Mutations in a minibinder against a Hydrogenobacter Uma2 family endonuclease

The target was a Uma2 family endonuclease from an unclassified Hydrogenobacter: MSLAYKYRPHYTVEDYLKWQGDWELIEGMPYAMASPRPLNQYLLNELGAFLRNVFLQEECSTCKVYVELDWYVSFDTVIRPDLMVLCGEIPERVESPPQMVVEIVSPSSRQMDEGLKFELCEMQGVKYFVLLYPDEKMVKVFELVDGKYRKKLDRVFKLDGCEVSVDFLELFSNFEGRR

The starting design was a 94-residue minibinder: SGPPLLKTFSDEKLREAARELVEESYKRLGLKPSDAVIQRMFYMLQKFKEERDVEELAYHVVRTINAFVPYEIVMKNAKELLEIAERIIRKWTS

In silico complex, binder last:
Amino acid sequence: MSLAYKYRPHYTVEDYLKWQGDWELIEGMPYAMASPRPLNQYLLNELGAFLRNVFLQEECSTCKVYVELDWYVSFDTVIRPDLMVLCGEIPERVESPPQMVVEIVSPSSRQMDEGLKFELCEMQGVKYFVLLYPDEKMVKVFELVDGKYRKKLDRVFKLDGCEVSVDFLELFSNFEGRR
Amino acid sequence: SGPPLLKTFSDEKLREAARELVEESYKRLGLKPSDAVIQRMFYMLQKFKEERDVEELAYHVVRTINAFVPYEIVMKNAKELLEIAERIIRKWTS
């Protein structure tokens, strides 16, 4: 164990709230957020619109889409998922687990998204965890079953007060936009 | 570094440990725990069975409680919850 690791600081949300810049705080450790690639920003906007339209078409009025918003997970953890689905009233601050988290994977974020954030969301009880891979045009969907994520293959999502059908692969077809 | 804190615990003993951690923490908070938080604590203890550091495991205890208790309540009591968790964990290894 290195000296830097042995004596590493432990920051809290109280510390986080004083910081300048775009950061995540994960179990007491700070992580600077990279600027998004234009592709990932464009895809995020398309994803938000896509889910919003699905919710409208399926008459899901109880659940809402939030993008690039802090989730205050615990006293020493604040993450900013690319997209969250929360159900119920719009909160003053997101302090409860969302029903769904979607991460748009970039080469620089892959280990964080597939490892740390996957495990964090699993432990915190996020019902659906979705990884979008724009470079590979691939989607991985996970559903929480008895405290563990299982790969989900069907398109039916049971949210609080809503059941909706979503095929995330459609984003990549529409995203290319050519006929 | 010391030996893993929970390595010798059977699943039955881990369930008892999870219950103790949750009940003592909730007693400090003046709240009644559900079976759900006890079950989540049991899963956390299984996941970190190889943990060797009392303080690190205590952080995981408080994080687990935070998922079931209003954020403001946990923030106001974080230091005491950590101290309770550490005291209980040290009791198991002494």

The site on the target included a strand carrying Ser74, the following loop with Phe75 and Asp76, and nearby His10, Val13, Glu27 and Glu95. It extended to Glu122 and Met123 on a helix and to a loop at Asp146 and Gly147. The binder faced it with helices 2, 3 and 4.

All structures and outcomes here were computed predictions, not laboratory measurements. Each mutant was made from, and compared with, the best design so far, called the template.

The first mutant was Val62Thr/Tyr71Glu. Val62, on binder helix 3, had rested against target Phe75, and Tyr71, on helix 4, against target Val13, Ser74 and Glu95. Together the mutations were predicted to impair binding. The binder could no longer be placed reliably. Both made packing side chains more polar, and either could have been responsible.

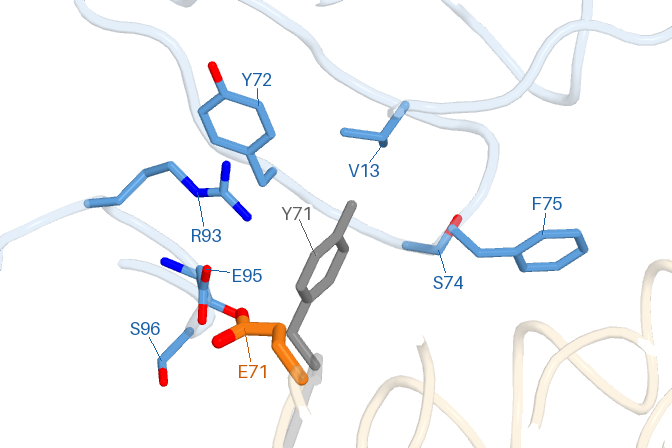
Tyr71Glu overlaid on the template's pose near target Val13, Ser74 and Glu95, with the old side chain gray, the new one orange and target residues blue. These views use one predicted model apiece and draw its polar contacts as dashes; the description keeps to bonds found in a majority of the models.

Val62Leu/Tyr71Asp altered the same two contacts. Compared with the template, this mutant showed a loss of predicted affinity. Its placement was again uncertain. A carboxylate near target Val13 and Glu95 was a plausible liability in both mutants, although the changes at position 62 could not be excluded.

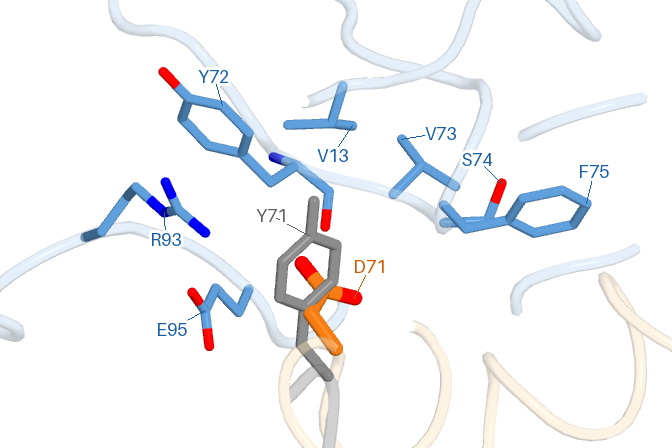
Tyr71Asp overlaid on the template's pose near target Val13, Ser74 and Glu95.

Glu56Lys/Asn66Ser changed helix 3, where Glu56 had formed a salt bridge with target Arg8, and Asn66 had touched target Ser74 and hydrogen-bonded to the Phe75 backbone. The mutant underperformed the template in the prediction, with no dependable binding mode. Lysine may have repelled Arg8, but this pair alone could not separate the two effects.

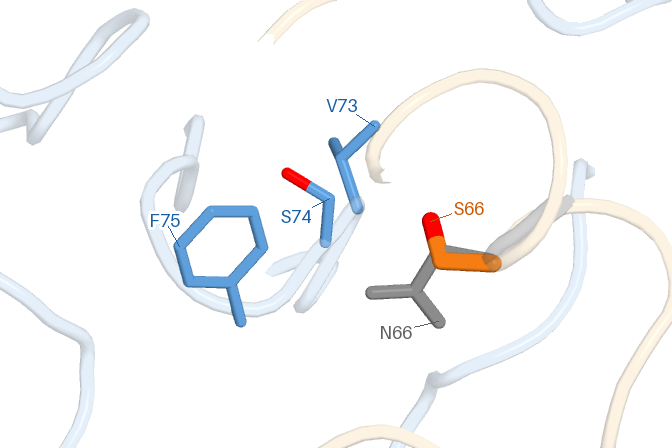
Asn66Ser overlaid on the template's pose beside target Val73, Ser74 and Phe75.

Next came Phe48Lys/Ala78Leu. Phe48, on helix 2, had lain against target Met123, while Ala78, on helix 4, scarcely reached target Phe75. The pair improved predicted binding and was carried forward. Lys48 still met Met123, and Leu78 now packed against Phe75, as did binder Arg63 and Asn66, although binder Lys47 lost its salt bridge to target Glu119. Better burial of the Phe75 ring was a likely benefit, but neither mutation was tested alone.

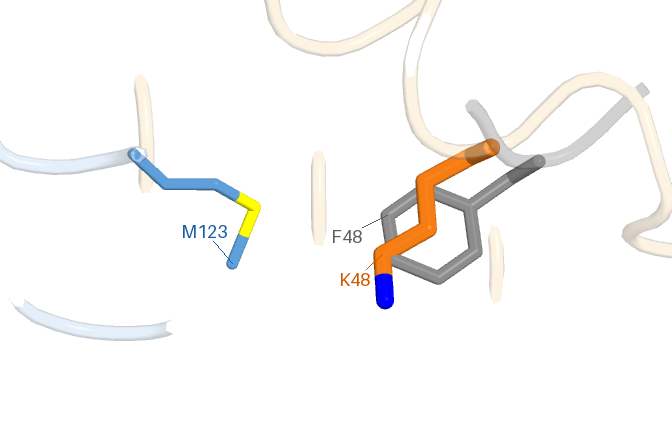
Phe48Lys beside target Met123.

Arg63Asp reversed the charge of a helix 3 residue that bridged to target Glu27 and Asp76 and lay along Ser74 and Phe75. Relative to the new template, predicted affinity fell sharply. No credible complex emerged, presumably because two salt bridges had given way to repulsion between acids.

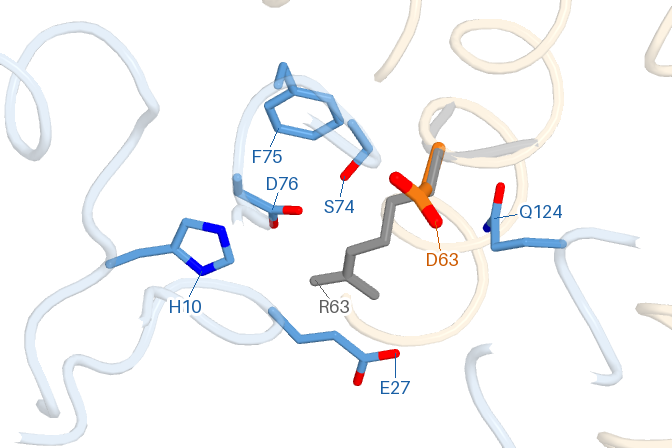
Arg63Asp overlaid on the template's pose near target Glu27 and Asp76.

Arg63Met replaced the same bridging arginine with a long, neutral side chain. This mutant fell far short of the template in the prediction and could not be positioned with confidence. Length and nonpolar surface apparently could not substitute for the charged guanidinium group.

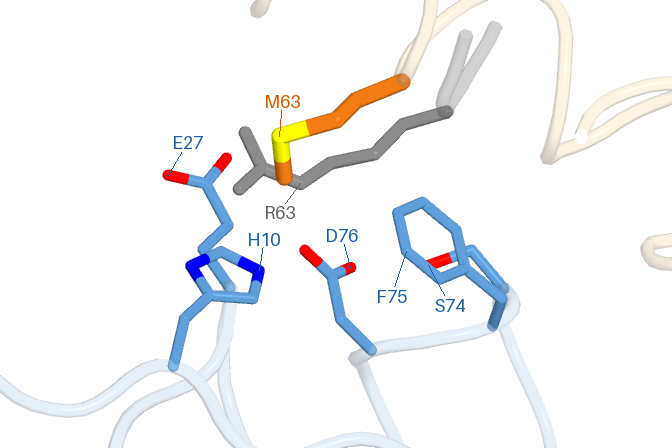
Arg63Met near target Glu27, Ser74, Phe75 and Asp76.

Tyr59Lys removed a helix 3 ring that had contacted target His10 and Phe75. The mutation improved modelled binding and joined the template. Lysine kept both contacts, with small rearrangements elsewhere, so packing did not explain the gain. Its charge may have suited the neighborhood of target Asp76.

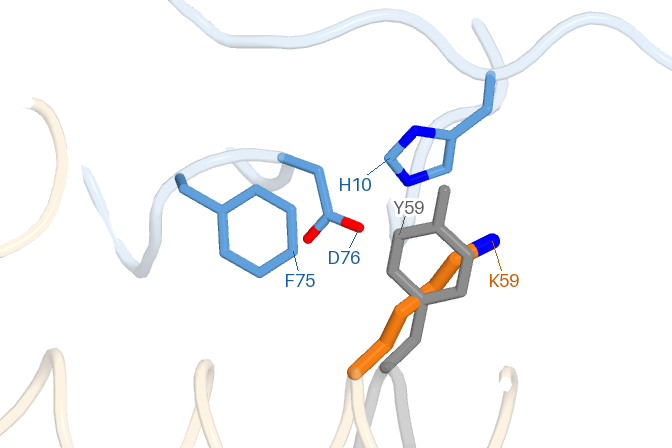
Tyr59Lys near target His10, Phe75 and Asp76.

Lys59Leu then exchanged that lysine, lying against target His10 and Phe75, for a purely nonpolar residue. The mutant showed lower predicted affinity than the template. Leucine touched the same two residues, as tyrosine had, which suggested that lysine's advantage lay in its amino group.

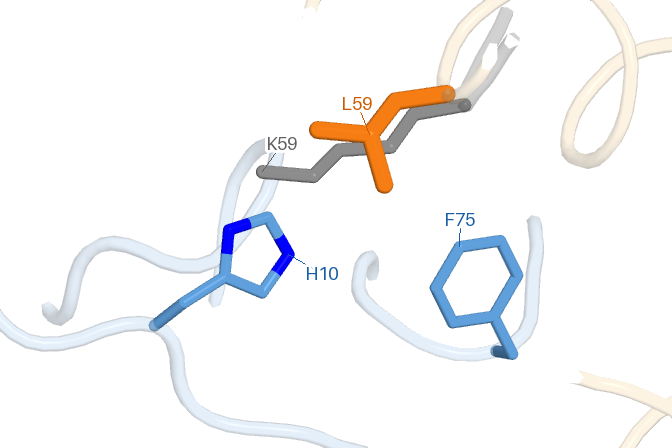
Lys59Leu beside target His10 and Phe75.

Arg40Thr shortened a helix 2 side chain that had hydrogen-bonded to the backbone of target Gln124. In the prediction it underperformed the template by a wide margin. Threonine only grazed target Met123, and binder Lys48 lost its contact there. The long, basic arginine may have helped seat this end of the interface.

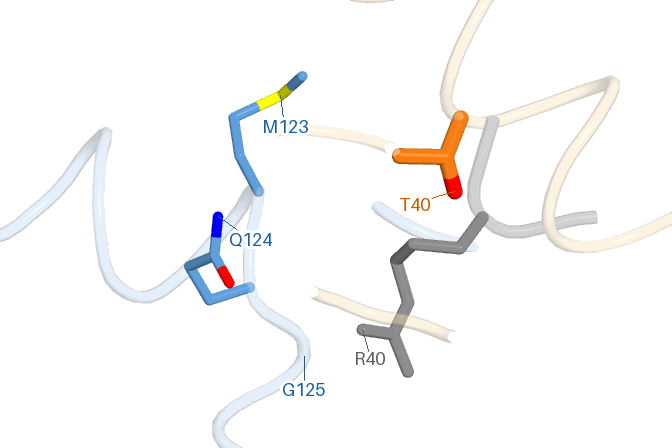
Arg40Thr near target Met123, Gln124 and Gly125.

Asn66Ser was then made alone, at the asparagine that touched target Ser74 and bonded to the Phe75 backbone. It improved predicted binding and was retained. Serine kept the Ser74 contact without the hydrogen bond, while binder Ala67, Tyr71 and Met75 gained contacts with target Pro97, Arg93 and Glu14, respectively. The smaller residue perhaps let the helices settle closer. Binder Arg40 lost its bond to target Gln124, so that bond itself seemed dispensable. The result also cast suspicion on Glu56Lys in the earlier pair, though the template had since changed.

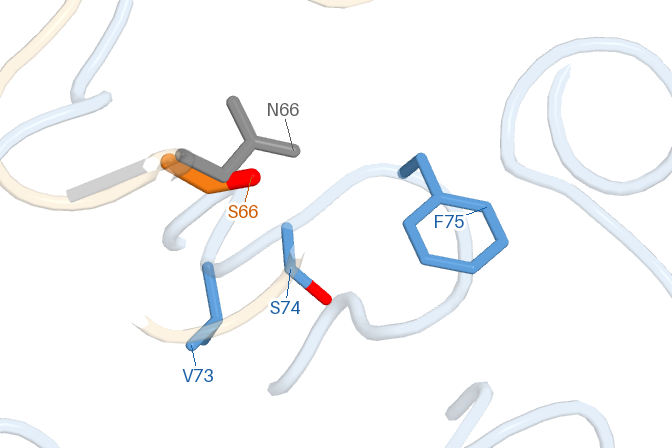
Asn66Ser beside target Val73, Ser74 and Phe75.

Ala67Val enlarged the helix 3 residue now touching target Pro97. Against the template, the mutant lost predicted affinity. Valine reached target Gln124 as well as Pro97, but the recent contacts with Arg93 and Glu14 disappeared, as did a hydrogen bond from binder Lys47 to the target Gly147 backbone. The branched side chain probably acted as a wedge.

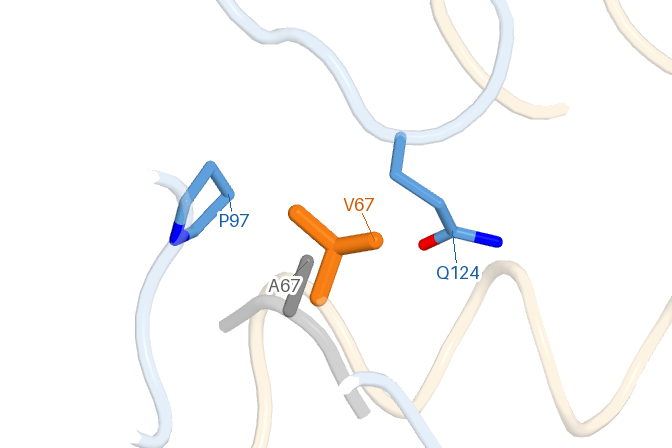
Ala67Val near target Pro97 and Gln124.

Lys48Glu/Leu78Ile revisited the residues lying on target Met123 and Phe75, respectively. The mutant was predicted to underperform the template. Ile78 still touched Phe75, but Glu48 made no consistent contact, and neighboring Lys47 let go of target Glu122 and Gly147. An acid may have been unwelcome near Glu122, though isoleucine's different shape could also have contributed.

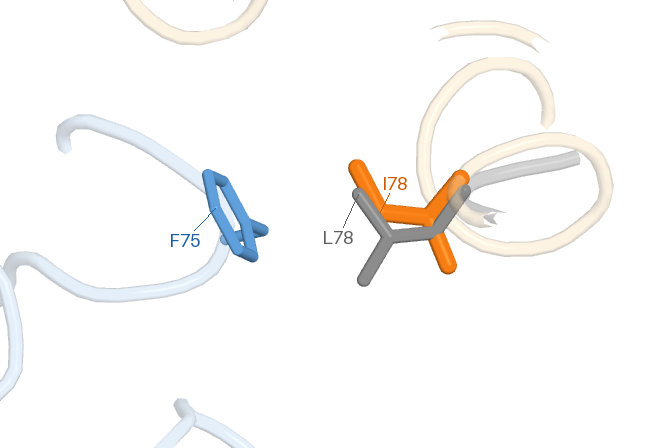
Leu78Ile beside target Phe75.

Arg40Leu/Tyr71Gln changed helices 2 and 4 together. Arg40 by now only brushed the target around Glu122, Met123 and Gly147, while Tyr71 lay against target Val13, Arg93 and Glu95. The pair severely impaired predicted binding and left the binder's position unresolved. This echoed both Arg40Thr and the earlier mutants with polar residues at 71, so neither change could be singled out.

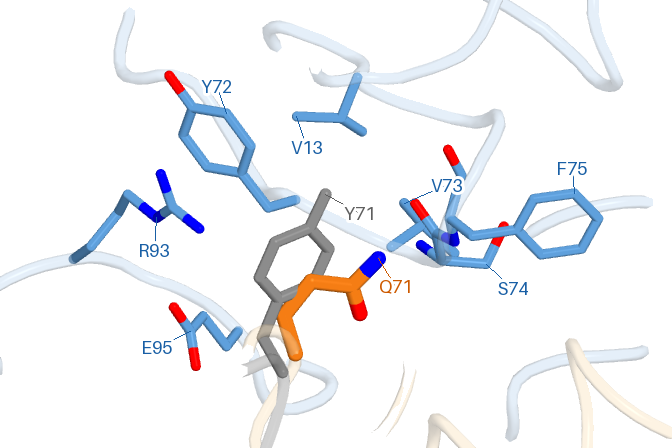
Tyr71Gln overlaid on the template's pose near target Val13, Arg93 and Glu95.

Arg63Asn put a short, neutral amide in place of the arginine paired with target Glu27 and Asp76. Compared with the template, it showed a large loss of predicted affinity, and no trustworthy arrangement was found. Polarity without reach or positive charge was apparently insufficient.

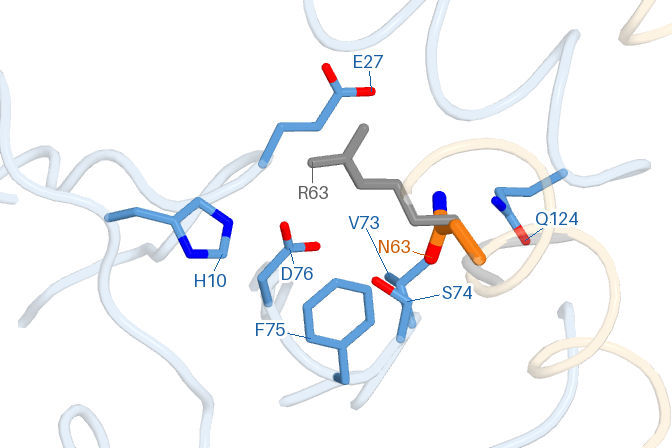
Arg63Asn overlaid on the template's pose near target Glu27, Ser74 and Asp76.

Tyr71Leu swapped the ring lying against target Val13, Arg93 and Glu95 for a smaller aliphatic group. The mutant outperformed the template in the prediction and was kept. Leucine nestled against target Val13, Tyr72 and Ser74, with a backbone hydrogen bond to Glu95, and binder Ser66 gained a bond to the target Phe75 backbone. A compact hydrophobic residue probably fitted this patch more closely.

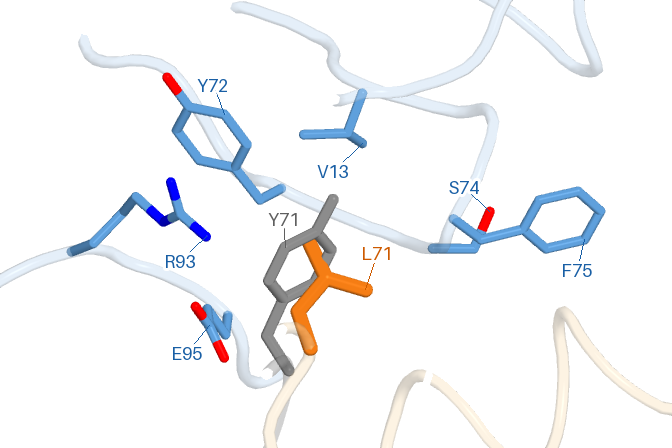
Tyr71Leu near target Val13, Tyr72, Ser74 and Glu95.

The best design was therefore Phe48Lys/Tyr59Lys/Asn66Ser/Tyr71Leu/Ala78Leu, which had a confidently modelled interface and was predicted to bind far better than the start: SGPPLLKTFSDEKLREAARELVEESYKRLGLKPSDAVIQRMFYMLQKKKEERDVEELAKHVVRTISAFVPLEIVMKNLKELLEIAERIIRKWTS

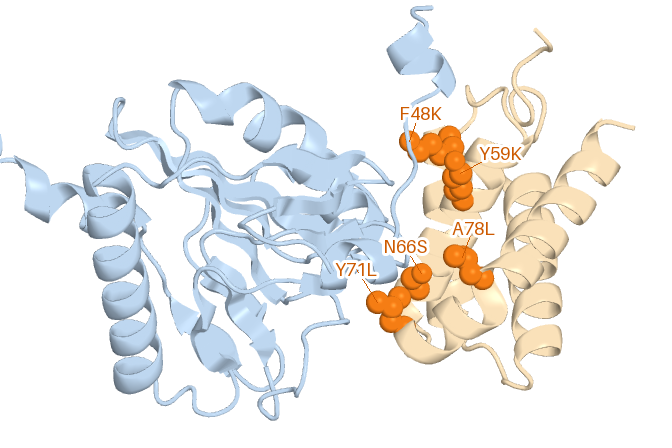
The final complex, with the target pale blue, the binder pale orange and side chains that differ from the start as orange spheres.

Overall, the predictions favored a binder that surrounded target Phe75 with aliphatic surface, here from Lys59, Val62, Met75 and Leu78, and met target Glu27 and Asp76 with Arg63. At binder position 59 they preferred lysine to tyrosine or leucine, at 66 and 67 the small serine and alanine, and at 71 leucine. On helix 2, the favored arrangement kept Arg40, set Met44 and Lys48 against target Met123, paired Lys47 with target Glu122, and laid Tyr43 on target Asp146 and Gly147.

The clearest things to avoid were replacing binder Arg63 or Arg40, followed by adding bulk at 67. Acids at 48 or 71, glutamine at 71, lysine at 56 and changes to Val62 also looked unfavorable, but that evidence came only from double mutants.